A tyrosine on an exposed loop, flanked by a phenylalanine and a glutamate-bearing strand, marks this site on a DUF952 domain-containing protein from Chloroflexota. The binder is an antibody Fv. Every structure and binding verdict here is predicted, not measured.

Target: MNSKPQKILHVTTSKIWNQFQSLPFYETESLKNEGFIHNCTKGQLLNVIGRHFSSHQALILLEIETAKLKSPLLMEESYPNDWYPHIYGRLNKDAITRVIPIEADSFGSFILPDNL

Starting antibody: VH: EVQLQESGPSLVKPSQTLSLTCSVTGDSVTSGYWSWIRKFPGNKLEYMGYIHYSGVTTYHPSLKSRISITRDTSKNQYYLQLNSVTTEDTATYYCARIHVFYWGQGTSVTVSS VL: DIVLTQSPATLSVTPGDSVSLSCRASQSEDMVFHWYQQKSHESPRLLIKYVDELESGIPSRFSGSGSGTDFTLSINSVETEDFGMYFCQQKTDTPMTFGGGTKLEIK

This is the structural model for those sequences.
Amino acid sequence: MNSKPQKILHVTTSKIWNQFQSLPFYETESLKNEGFIHNCTKGQLLNVIGRHFSSHQALILLEIETAKLKSPLLMEESYPNDWYPHIYGRLNKDAITRVIPIEADSFGSFILPDNL
Amino acid sequence: EVQLQESGPSLVKPSQTLSLTCSVTGDSVTSGYWSWIRKFPGNKLEYMGYIHYSGVTTYHPSLKSRISITRDTSKNQYYLQLNSVTTEDTATYYCARIHVFYWGQGTSVTVSS
Amino acid sequence: DIVLTQSPATLSVTPGDSVSLSCRASQSEDMVFHWYQQKSHESPRLLIKYVDELESGIPSRFSGSGSGTDFTLSINSVETEDFGMYFCQQKTDTPMTFGGGTKLEIK
């Protein structure tokens, strides 16, 4: 199947991220409701923002090193011929290499850091 | 709070198509992964396949030539079709929302002349 | 496919005994792993998810452990309601599979 990428990204909000400030892990409602945490590759990021976060003015990106994950990572076909990384369990915070705030411009478009 | 209920015939003749319906309440089939699983006499469980809200399906390779899983989002239902059944398809069929583990009650299907 | 081999096929015990049920995978992979209980005439019920995480509403006498190819469901002090079938289940990039089951029955 698809090889696992070395780095993946998770899109969240400061409201959600701050709920886990004192905990060694991060989790989402999707872990409870779907059984996994949604992530994407760099090339999938703008599609994810456009589909799910188009009304937001500020977001947080979590950059994750997949070799440090304690939970299984599966690449699954979420759209035809489009495979997304899913974390089946809690995200251990020591796998997060960067926490990157991003903001929408006046047209509602997000400007992504060059060093993703 | 999520509930799944199977419905369909309890008896199907060999070579016919088995058609089952899963009715979902408490959640929408437009989110997550919706599957069919069967339990043979002798307590063996077999995962058959699923449909994702986007319409992507994944089927067990042994069934791929005979299985179809579809949905109707307006009725909040999804469906199993299994073509060309034999007596070896006699089983209890479950619909299930996988990964969060809501299972229907199961429906017993006998394939017999 | 990943084959899950459960042992023993049948385990006969007296209430109050502590037991362990084994599930061995045919190959070592980064896999999602769960345990289910199924009593007669009922649907399967999730007991343990992600190897060792107890599902909400399941008694603390149940626990899970394991890594690589070897996984264990433990029941500390079996109660009469615990008799029934137990299945392990895996998910990877290959088709999901279940173990053949262990029947836990009264001695």
């Amino acid at each position: 199947m698809n090889s696992k990428p070395q780095k993946i990204l998770h899109v969240t909000t400061s409201k959600i991220w701050n709920q886990f400030q004192s905990l060694p892990f991060y989790e989402t409602e999707s872990l409870k409701n779907e059984g996994f945490i949604h992530n994407c590759t760099k090339g999938q990021l703008l599609n994810v923002i456009g589909r799910h976060f188009s009304s937001h003015q500020a977001l947080i990106l979590l950059e994750i090193e997949t070799a440090k994950l304690k939970s299984p990572l599966l690449m699954e076909e979420s759209y035809p011929n489009d495979w997304y990384p899913h974390i089946y369990g809690r995200l251990n915070k020591d796998a997060i290499t960067r926490v990157i705030p991003i903001e929408a411009d006046s047209f509602g478009s997000f400007i992504l850091p060059d060093n993703l | 709070e999520v509930q799944l209920q199977e419905s369909g015939p309890s008896l199907v003749k060999p070579s016919q198509t088995l058609s089952l319906t899963c009715s979902v309440t408490g959640d929408s089939v437009t989110s997550g992964y919706w599957s069919w699983i069967r339990k043979f006499p002798g307590n063996k469980l077999e995962y058959m396949g699923y449909i994702h809200y986007s319409g992507v399906t994944t089927y067990h390779p042994s069934l791929k030539s005979r299985i179809s899983i579809t949905r109707d989002t307006s009725k909040n239902q999804y469906y199993l079709q299994l073509n060309s059944v034999t007596t070896e398809d006699t089983a209890t069929y479950y619909c299930a929302r996988i990964h969060v583990f809501y299972w229907g009650q199961g429906t017993s299907v006998t394939v017999s002349s | 496919d990943i084959v899950l081999t459960q042992s023993p096929a049948t385990l006969s015990v007296t209430p109050g005994d502590s037991v362990s049920l084994s599930c061995r995978a045919s190959q070592s992979e980064d896999m999602v792993f769960h345990w289910y209980q199924q009593k007669s005439h009922e649907s399967p019920r999730l007991l343990i998810k992600y190897v060792d995480e107890l599902e909400s509403g399941i008694p603390s006498r149940f626990s899970g452990s394991g890594s690589g190819t070897d996984f264990t469901l433990s029941i500390n002090s079996v109660e009469t309601e615990d008799f029934g079938m137990y299945f392990c289940q895996q998910k990877t990039d290959t088709p999901m599979t279940f173990g053949g089951g262990t029947k836990l029955e009264i001695k």

Antibody residues carry H: or L: for the heavy or light chain, and unprefixed residues are the target's, including that tyrosine, Tyr88. Numbering is sequential along each chain. Each mutant is built on and compared with the current lead, initially the starting antibody.

## H:Gly32 and H:Tyr33

Q: H:Gly32 grazes Glu34, and H:Tyr33 rests against Phe36. What happens with aspartate in place of H:Gly32 and histidine in place of H:Tyr33?

A: The mutant ranks far lower, with no reliable docking arrangement. Aspartate may be repelled by Glu34, but the two replacements cannot be judged separately.

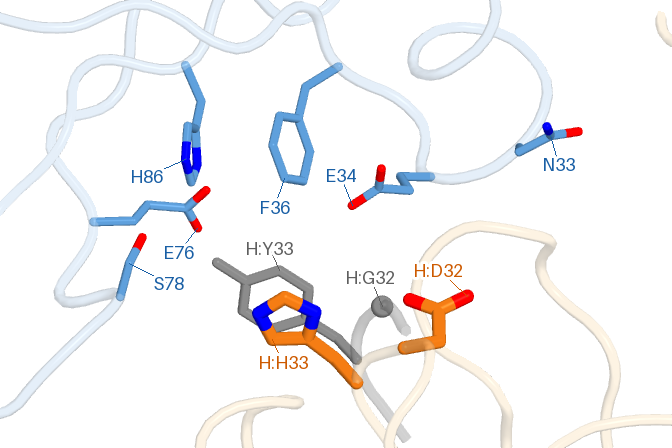
Aspartate at H:32 and histidine at H:33 near Glu34 and Phe36, with old side chains gray, new ones orange and target residues blue. Throughout, dashed lines are the polar contacts of just the one model drawn; the description keeps to bonds found in a majority of the models.

## L:Asp30 and L:Lys91

Q: L:Asp30 pairs with Lys4 and touches Pro72, while L:Lys91 pairs with Glu76 and lies against Leu74 and Tyr88. What about arginine in place of L:Asp30 and leucine in place of L:Lys91?

A: By the model, binding is far less likely. No dependable complex emerges, plausibly because both salt bridges become impossible: arginine repels lysine, and leucine offers glutamate no charge.

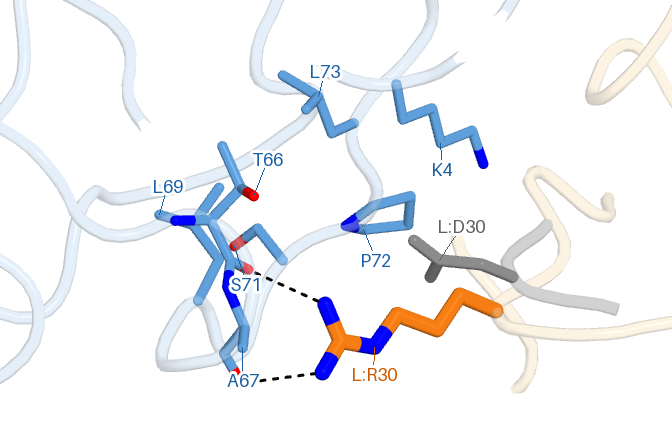
Arginine at L:30 beside Lys4, Pro72 and Leu73.

## H:Val29

Q: H:Val29 has no lasting contact with the target. How does isoleucine in place of H:Val29 fare?

A: The ranking holds level. Isoleucine also stays clear of the target, so its extra carbon probably goes unnoticed.

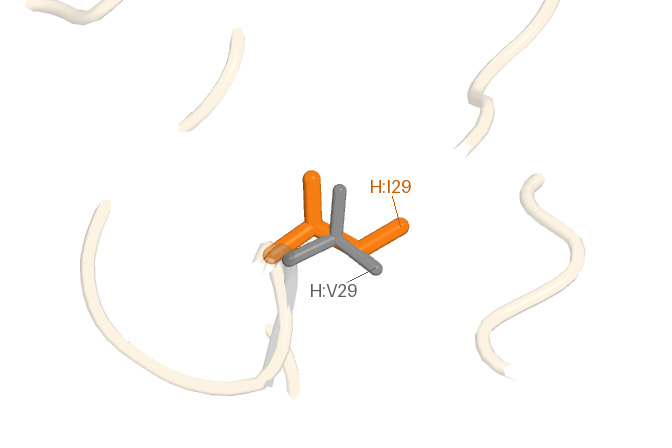
Isoleucine at H:29, with no target residue close enough to draw.

## H:Tyr33 and H:Arg97

Q: H:Tyr33 meets Phe36, and H:Arg97 hydrogen-bonds to the Asn33 backbone. What follows from asparagine in place of H:Tyr33 and lysine in place of H:Arg97?

A: This mutant ranks about the same. Lysine keeps the backbone bond, while asparagine only brushes Phe36, suggesting that a ring at H:33 is not essential.

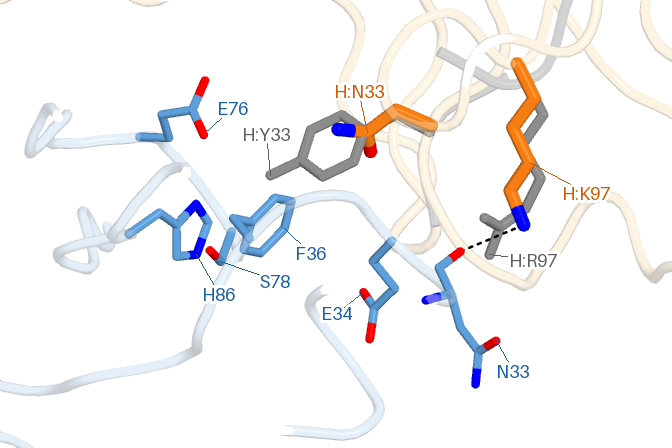
Asparagine at H:33 and lysine at H:97 near Phe36 and Asn33.

## H:Val56 and H:Arg97

Q: H:Val56 nestles against Glu77, Tyr79 and Pro80, and H:Arg97 bonds to the Asn33 backbone. What of leucine in place of H:Val56 and asparagine in place of H:Arg97?

A: Predicted binding is essentially unchanged. Leucine keeps only Glu77, the shorter asparagine loses hold of the target, and H:His52 drops its bond to the Ser78 backbone. H:His99 gains contact with Phe36, which may offset these losses.

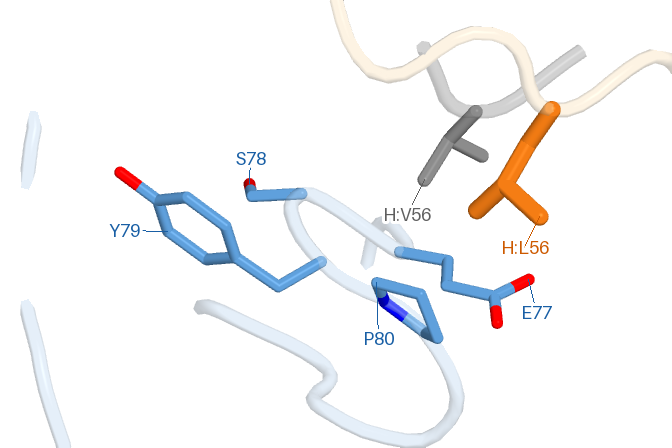
Leucine at H:56 beside Glu77, Tyr79 and Pro80.

## H:Arg97 and H:His99

Q: H:Arg97 bonds to the Asn33 backbone, and H:His99 sits against Gly35 and Tyr88. How about lysine in place of H:Arg97 and asparagine in place of H:His99?

A: The mutant ranks higher and becomes the current lead, carrying both replacements forward. Lysine preserves the Asn33 bond, asparagine both touches and hydrogen-bonds to Tyr88, and L:Asp93 gains a bond to the Met75 backbone. A compact amide may suit the tyrosine's hydroxyl, though neither replacement is tested alone.

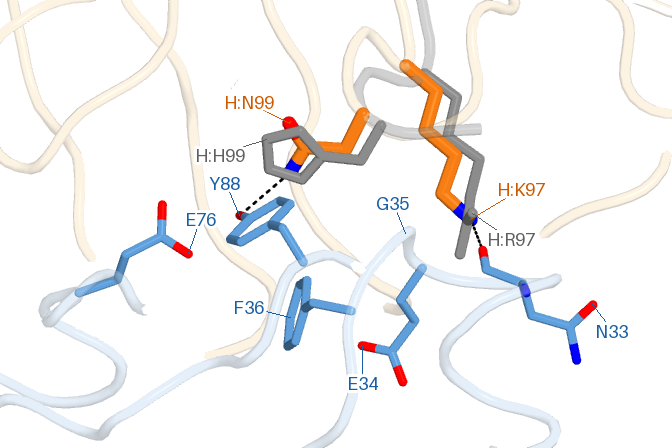
Lysine at H:97 and asparagine at H:99 near Asn33, Gly35 and Tyr88.

## L:Tyr50 and L:Lys91

Q: L:Tyr50 leans on Tyr88, and L:Lys91 touches Leu74 and Tyr88 while pairing with Glu76. What comes of lysine in place of L:Tyr50 and arginine in place of L:Lys91?

A: The model finds binding less likely. Arginine retains Leu74 and the salt bridge and hydrogen-bonds to Tyr88, but the new lysine only skims Tyr88 and Gly89. Weaker nonpolar contact around Tyr88 may be the cost.

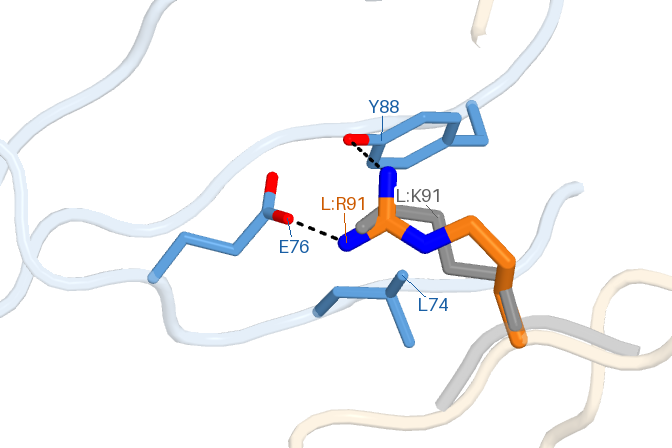
Arginine at L:91 among Leu74, Glu76 and Tyr88.

## H:Ser54

Q: H:Ser54 bonds to the Ser78 backbone and touches Tyr79. What does alanine in place of H:Ser54 do?

A: The ranking hardly moves, and the current lead stays. Alanine keeps Tyr79 but loses the hydrogen bond, and L:Asp93 releases Met75. New bonds from H:His52 to the Glu77 backbone and from H:Tyr53 to Ser78 may compensate.

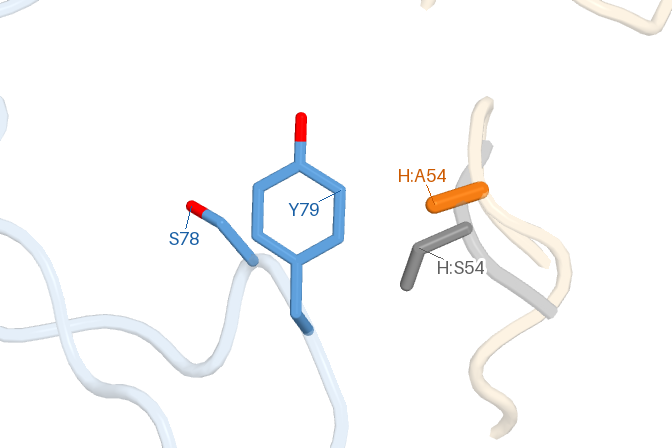
Alanine at H:54 next to Ser78 and Tyr79.

## H:Tyr53 and L:Asp93

Q: H:Tyr53 lightly touches Glu34, His38, Ser78 and Tyr79, and L:Asp93 bonds to the Met75 backbone. What happens with methionine in place of H:Tyr53 and tyrosine in place of L:Asp93?

A: This pair ranks lower. Methionine merely grazes Glu34, and the new tyrosine finds no stable partner. H:Tyr33 gains a bond to the Glu77 backbone, but L:Asp30 loses Pro72 and Leu73, and L:Val32 loses Tyr88, hinting at a loosened light chain grip.

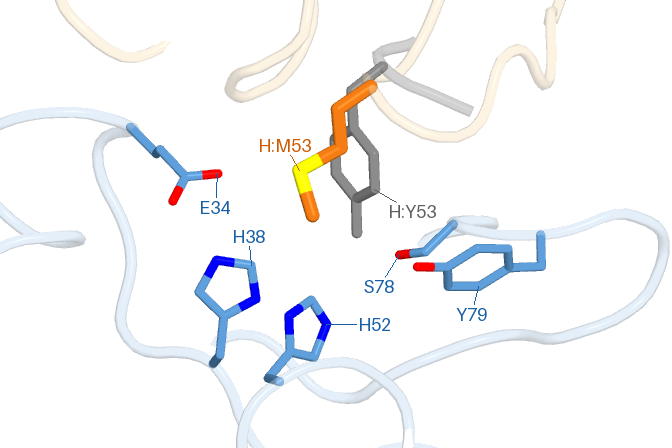
Methionine at H:53 near Glu34, His38, Ser78 and Tyr79.

## H:Tyr33 and H:Ser54

Q: H:Tyr33 lies against Phe36 and Glu76, and H:Ser54 holds the Ser78 backbone and touches Tyr79. What about arginine in place of H:Tyr33 and valine in place of H:Ser54?

A: Binding is far less likely, by the model. Arginine keeps both contacts and even adds a salt bridge to Glu76. Valine touches Tyr79 without bonding to Ser78, H:Val56 loses Tyr79, and L:Asp93 loses Met75. Since alanine is tolerated at H:54, valine's bulk or the new charge is a likelier cause than the missing Ser78 bond.

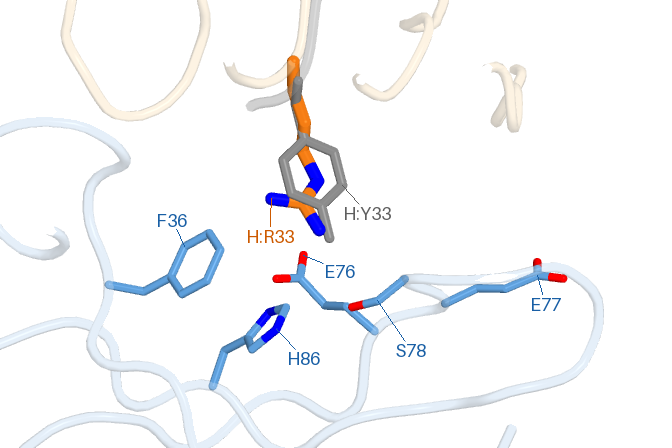
Arginine at H:33 beside Phe36 and Glu76.

## L:Val32 and L:Tyr50

Q: L:Val32 fits against Pro72, Leu74 and Tyr88, and L:Tyr50 also meets Tyr88. How do aspartate in place of L:Val32 and lysine in place of L:Tyr50 fare?

A: The mutant ranks far lower, and the model cannot place it with confidence. Burying charges against this largely nonpolar patch would probably cost them their contact with water for little return.

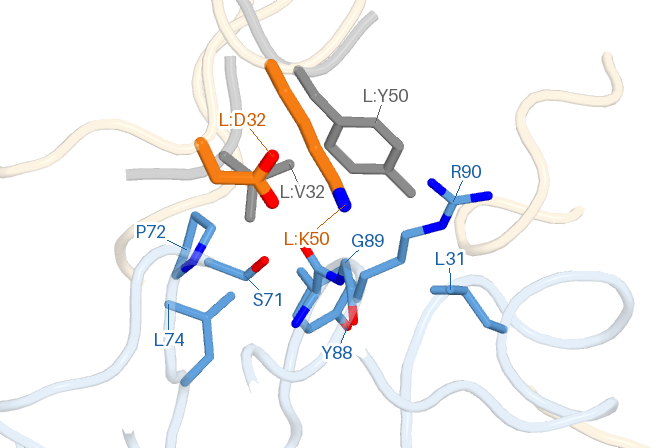
Aspartate at L:32 and lysine at L:50, laid onto the earlier design's pose near Pro72, Leu74 and Tyr88.

## H:Tyr33 and L:Asp30

Q: H:Tyr33 contacts Phe36 and Glu76, while L:Asp30 pairs with Lys4, touches Pro72 and bonds to the Leu73 backbone. What of lysine in place of H:Tyr33 and threonine in place of L:Asp30?

A: A far lower ranking results. Lysine touches Phe36 and pairs with Glu76, but threonine keeps only Pro72, H:Asn99 loses Tyr88, and L:Asp93 loses Met75. A positive charge at H:33 may disturb the arrangement around Glu76, though losing the Lys4 pairing could matter as much.

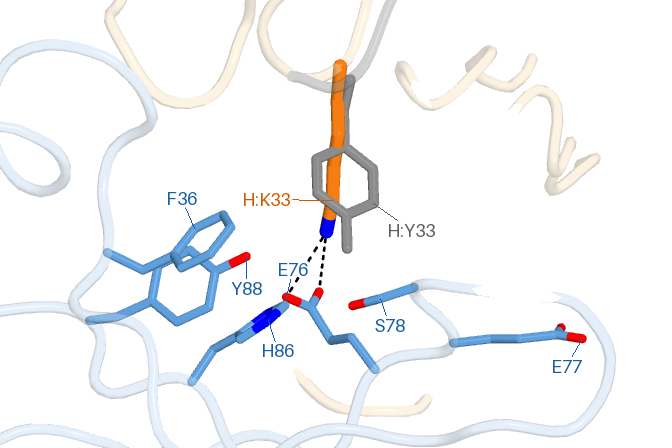
Lysine at H:33 near Phe36, Glu76 and Tyr88.

## L:Tyr50 and L:Lys91 again

Q: Both L:Tyr50 and L:Lys91 press on Tyr88, the lysine also meeting Leu74 and Glu76. What follows from serine in place of L:Tyr50 and arginine in place of L:Lys91?

A: This mutant is less likely to bind, by the model. Serine scarcely reaches Tyr88, and arginine keeps Leu74 and Glu76 but not Tyr88. Thinner cover for that ring again seems responsible, although either replacement could be the cause.

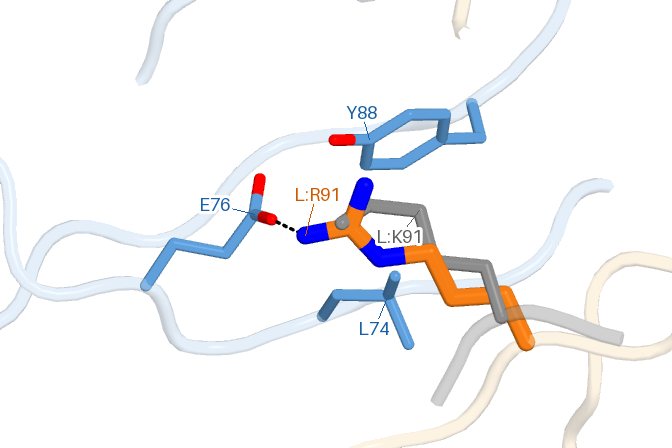
Arginine at L:91 with Leu74, Glu76 and Tyr88.

## H:His52

Q: H:His52 touches Ser78 and bonds to its backbone. What does asparagine in place of H:His52 do?

A: It ranks higher, and this mutant is now the current lead. Asparagine bonds to the backbone of both Glu77 and Ser78, and H:Tyr53 settles against Ser78 with a hydrogen bond, while L:Asp93 loses Met75. The small amide, which can both donate and accept hydrogen bonds, probably fits this strand edge more closely than a ring.

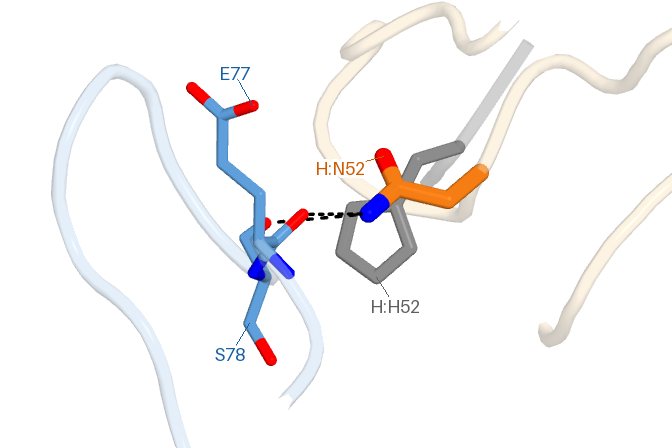
Asparagine at H:52 alongside Glu77 and Ser78.

## H:Lys97 and L:Thr92

Q: H:Lys97 bonds to the Asn33 backbone, and L:Thr92 brushes Leu74. How about arginine in place of H:Lys97 and serine in place of L:Thr92?

A: The ranking falls. Both new residues keep the old contacts, so these do not explain the drop.

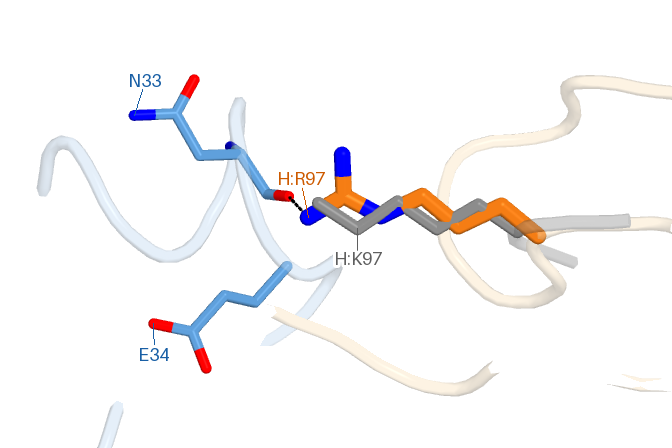
Arginine at H:97 near Asn33 and Glu34.

## H:Ser54 and L:Asp30

Q: H:Ser54 engages the Ser78 backbone and Tyr79, and L:Asp30 engages Lys4, Pro72 and the Leu73 backbone. What comes of proline in place of H:Ser54 and glutamate in place of L:Asp30?

A: The model rates binding as less likely. Proline keeps Tyr79, and glutamate keeps Lys4 and Pro72, but both backbone bonds vanish. Glutamate may be too long to bond to Leu73, and proline may strain its loop.

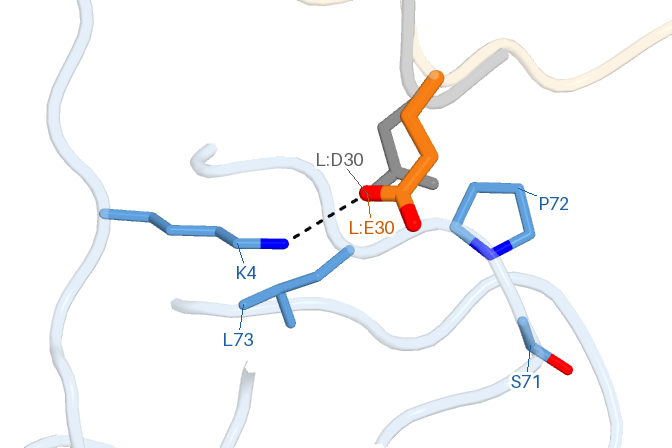
Glutamate at L:30 beside Lys4, Pro72 and Leu73.

## H:Ser54 again

Q: H:Ser54 bonds to the Ser78 backbone next to Tyr79. What happens with leucine in place of H:Ser54?

A: The mutant ranks lower. Leucine touches Tyr79 but lacks the backbone bond, and H:Tyr53 no longer rests against Ser78. Given the earlier tolerance of alanine, crowding is the likely reason.

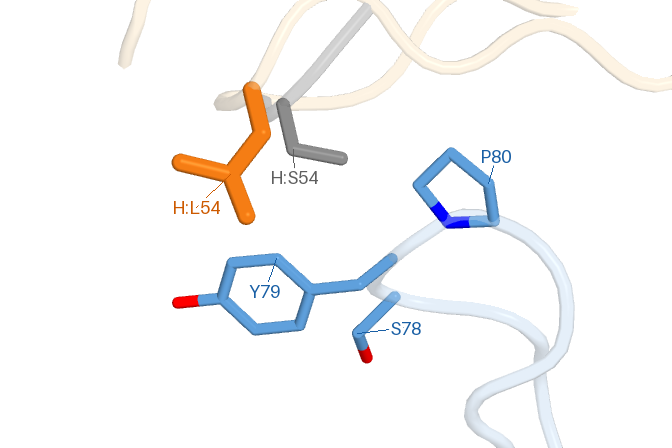
Leucine at H:54 near Ser78, Tyr79 and Pro80.

## What the target wants

The best design carries H:Asn52, H:Lys97 and H:Asn99. It ranks far higher than the start, with moderate confidence in its predicted interface.

Final antibody: VH: EVQLQESGPSLVKPSQTLSLTCSVTGDSVTSGYWSWIRKFPGNKLEYMGYINYSGVTTYHPSLKSRISITRDTSKNQYYLQLNSVTTEDTATYYCAKINVFYWGQGTSVTVSS VL: DIVLTQSPATLSVTPGDSVSLSCRASQSEDMVFHWYQQKSHESPRLLIKYVDELESGIPSRFSGSGSGTDFTLSINSVETEDFGMYFCQQKTDTPMTFGGGTKLEIK

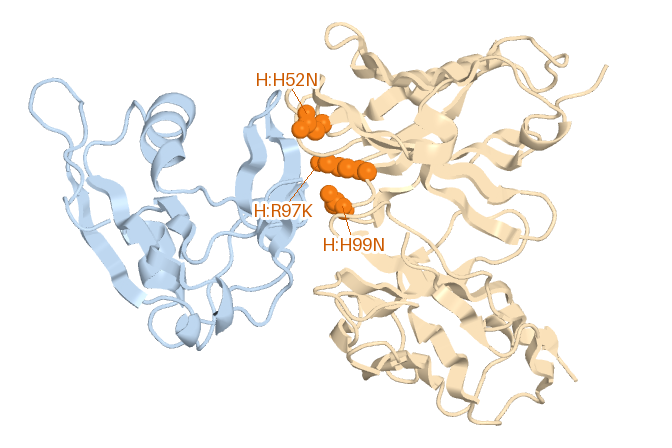
The whole final complex, target pale blue and antibody pale orange, with side chains that differ from the start as orange spheres.

The predictions favor surrounding Tyr88 with nonpolar L:Val32, aromatic L:Tyr50 and a hydrogen-bonding amide at H:99, while lysine at H:97 reaches the Asn33 backbone. They also favor complementary charges, with L:Asp30 facing Lys4 and L:Lys91 facing Glu76. Along Glu77 to Tyr79, they prefer asparagine at H:52, tyrosine at H:53 and a small residue at H:54. Against Phe36, H:33 accepts uncharged tyrosine or asparagine.

The predictions discourage bulk at H:54, charges at L:32 or L:50, and removal of the light chain's salt bridges. A positive residue at H:33 also looks unfavorable, even when it pairs with Glu76. Except for bulk at H:54, these cautions rest on paired replacements, so the blame for any one position remains an inference.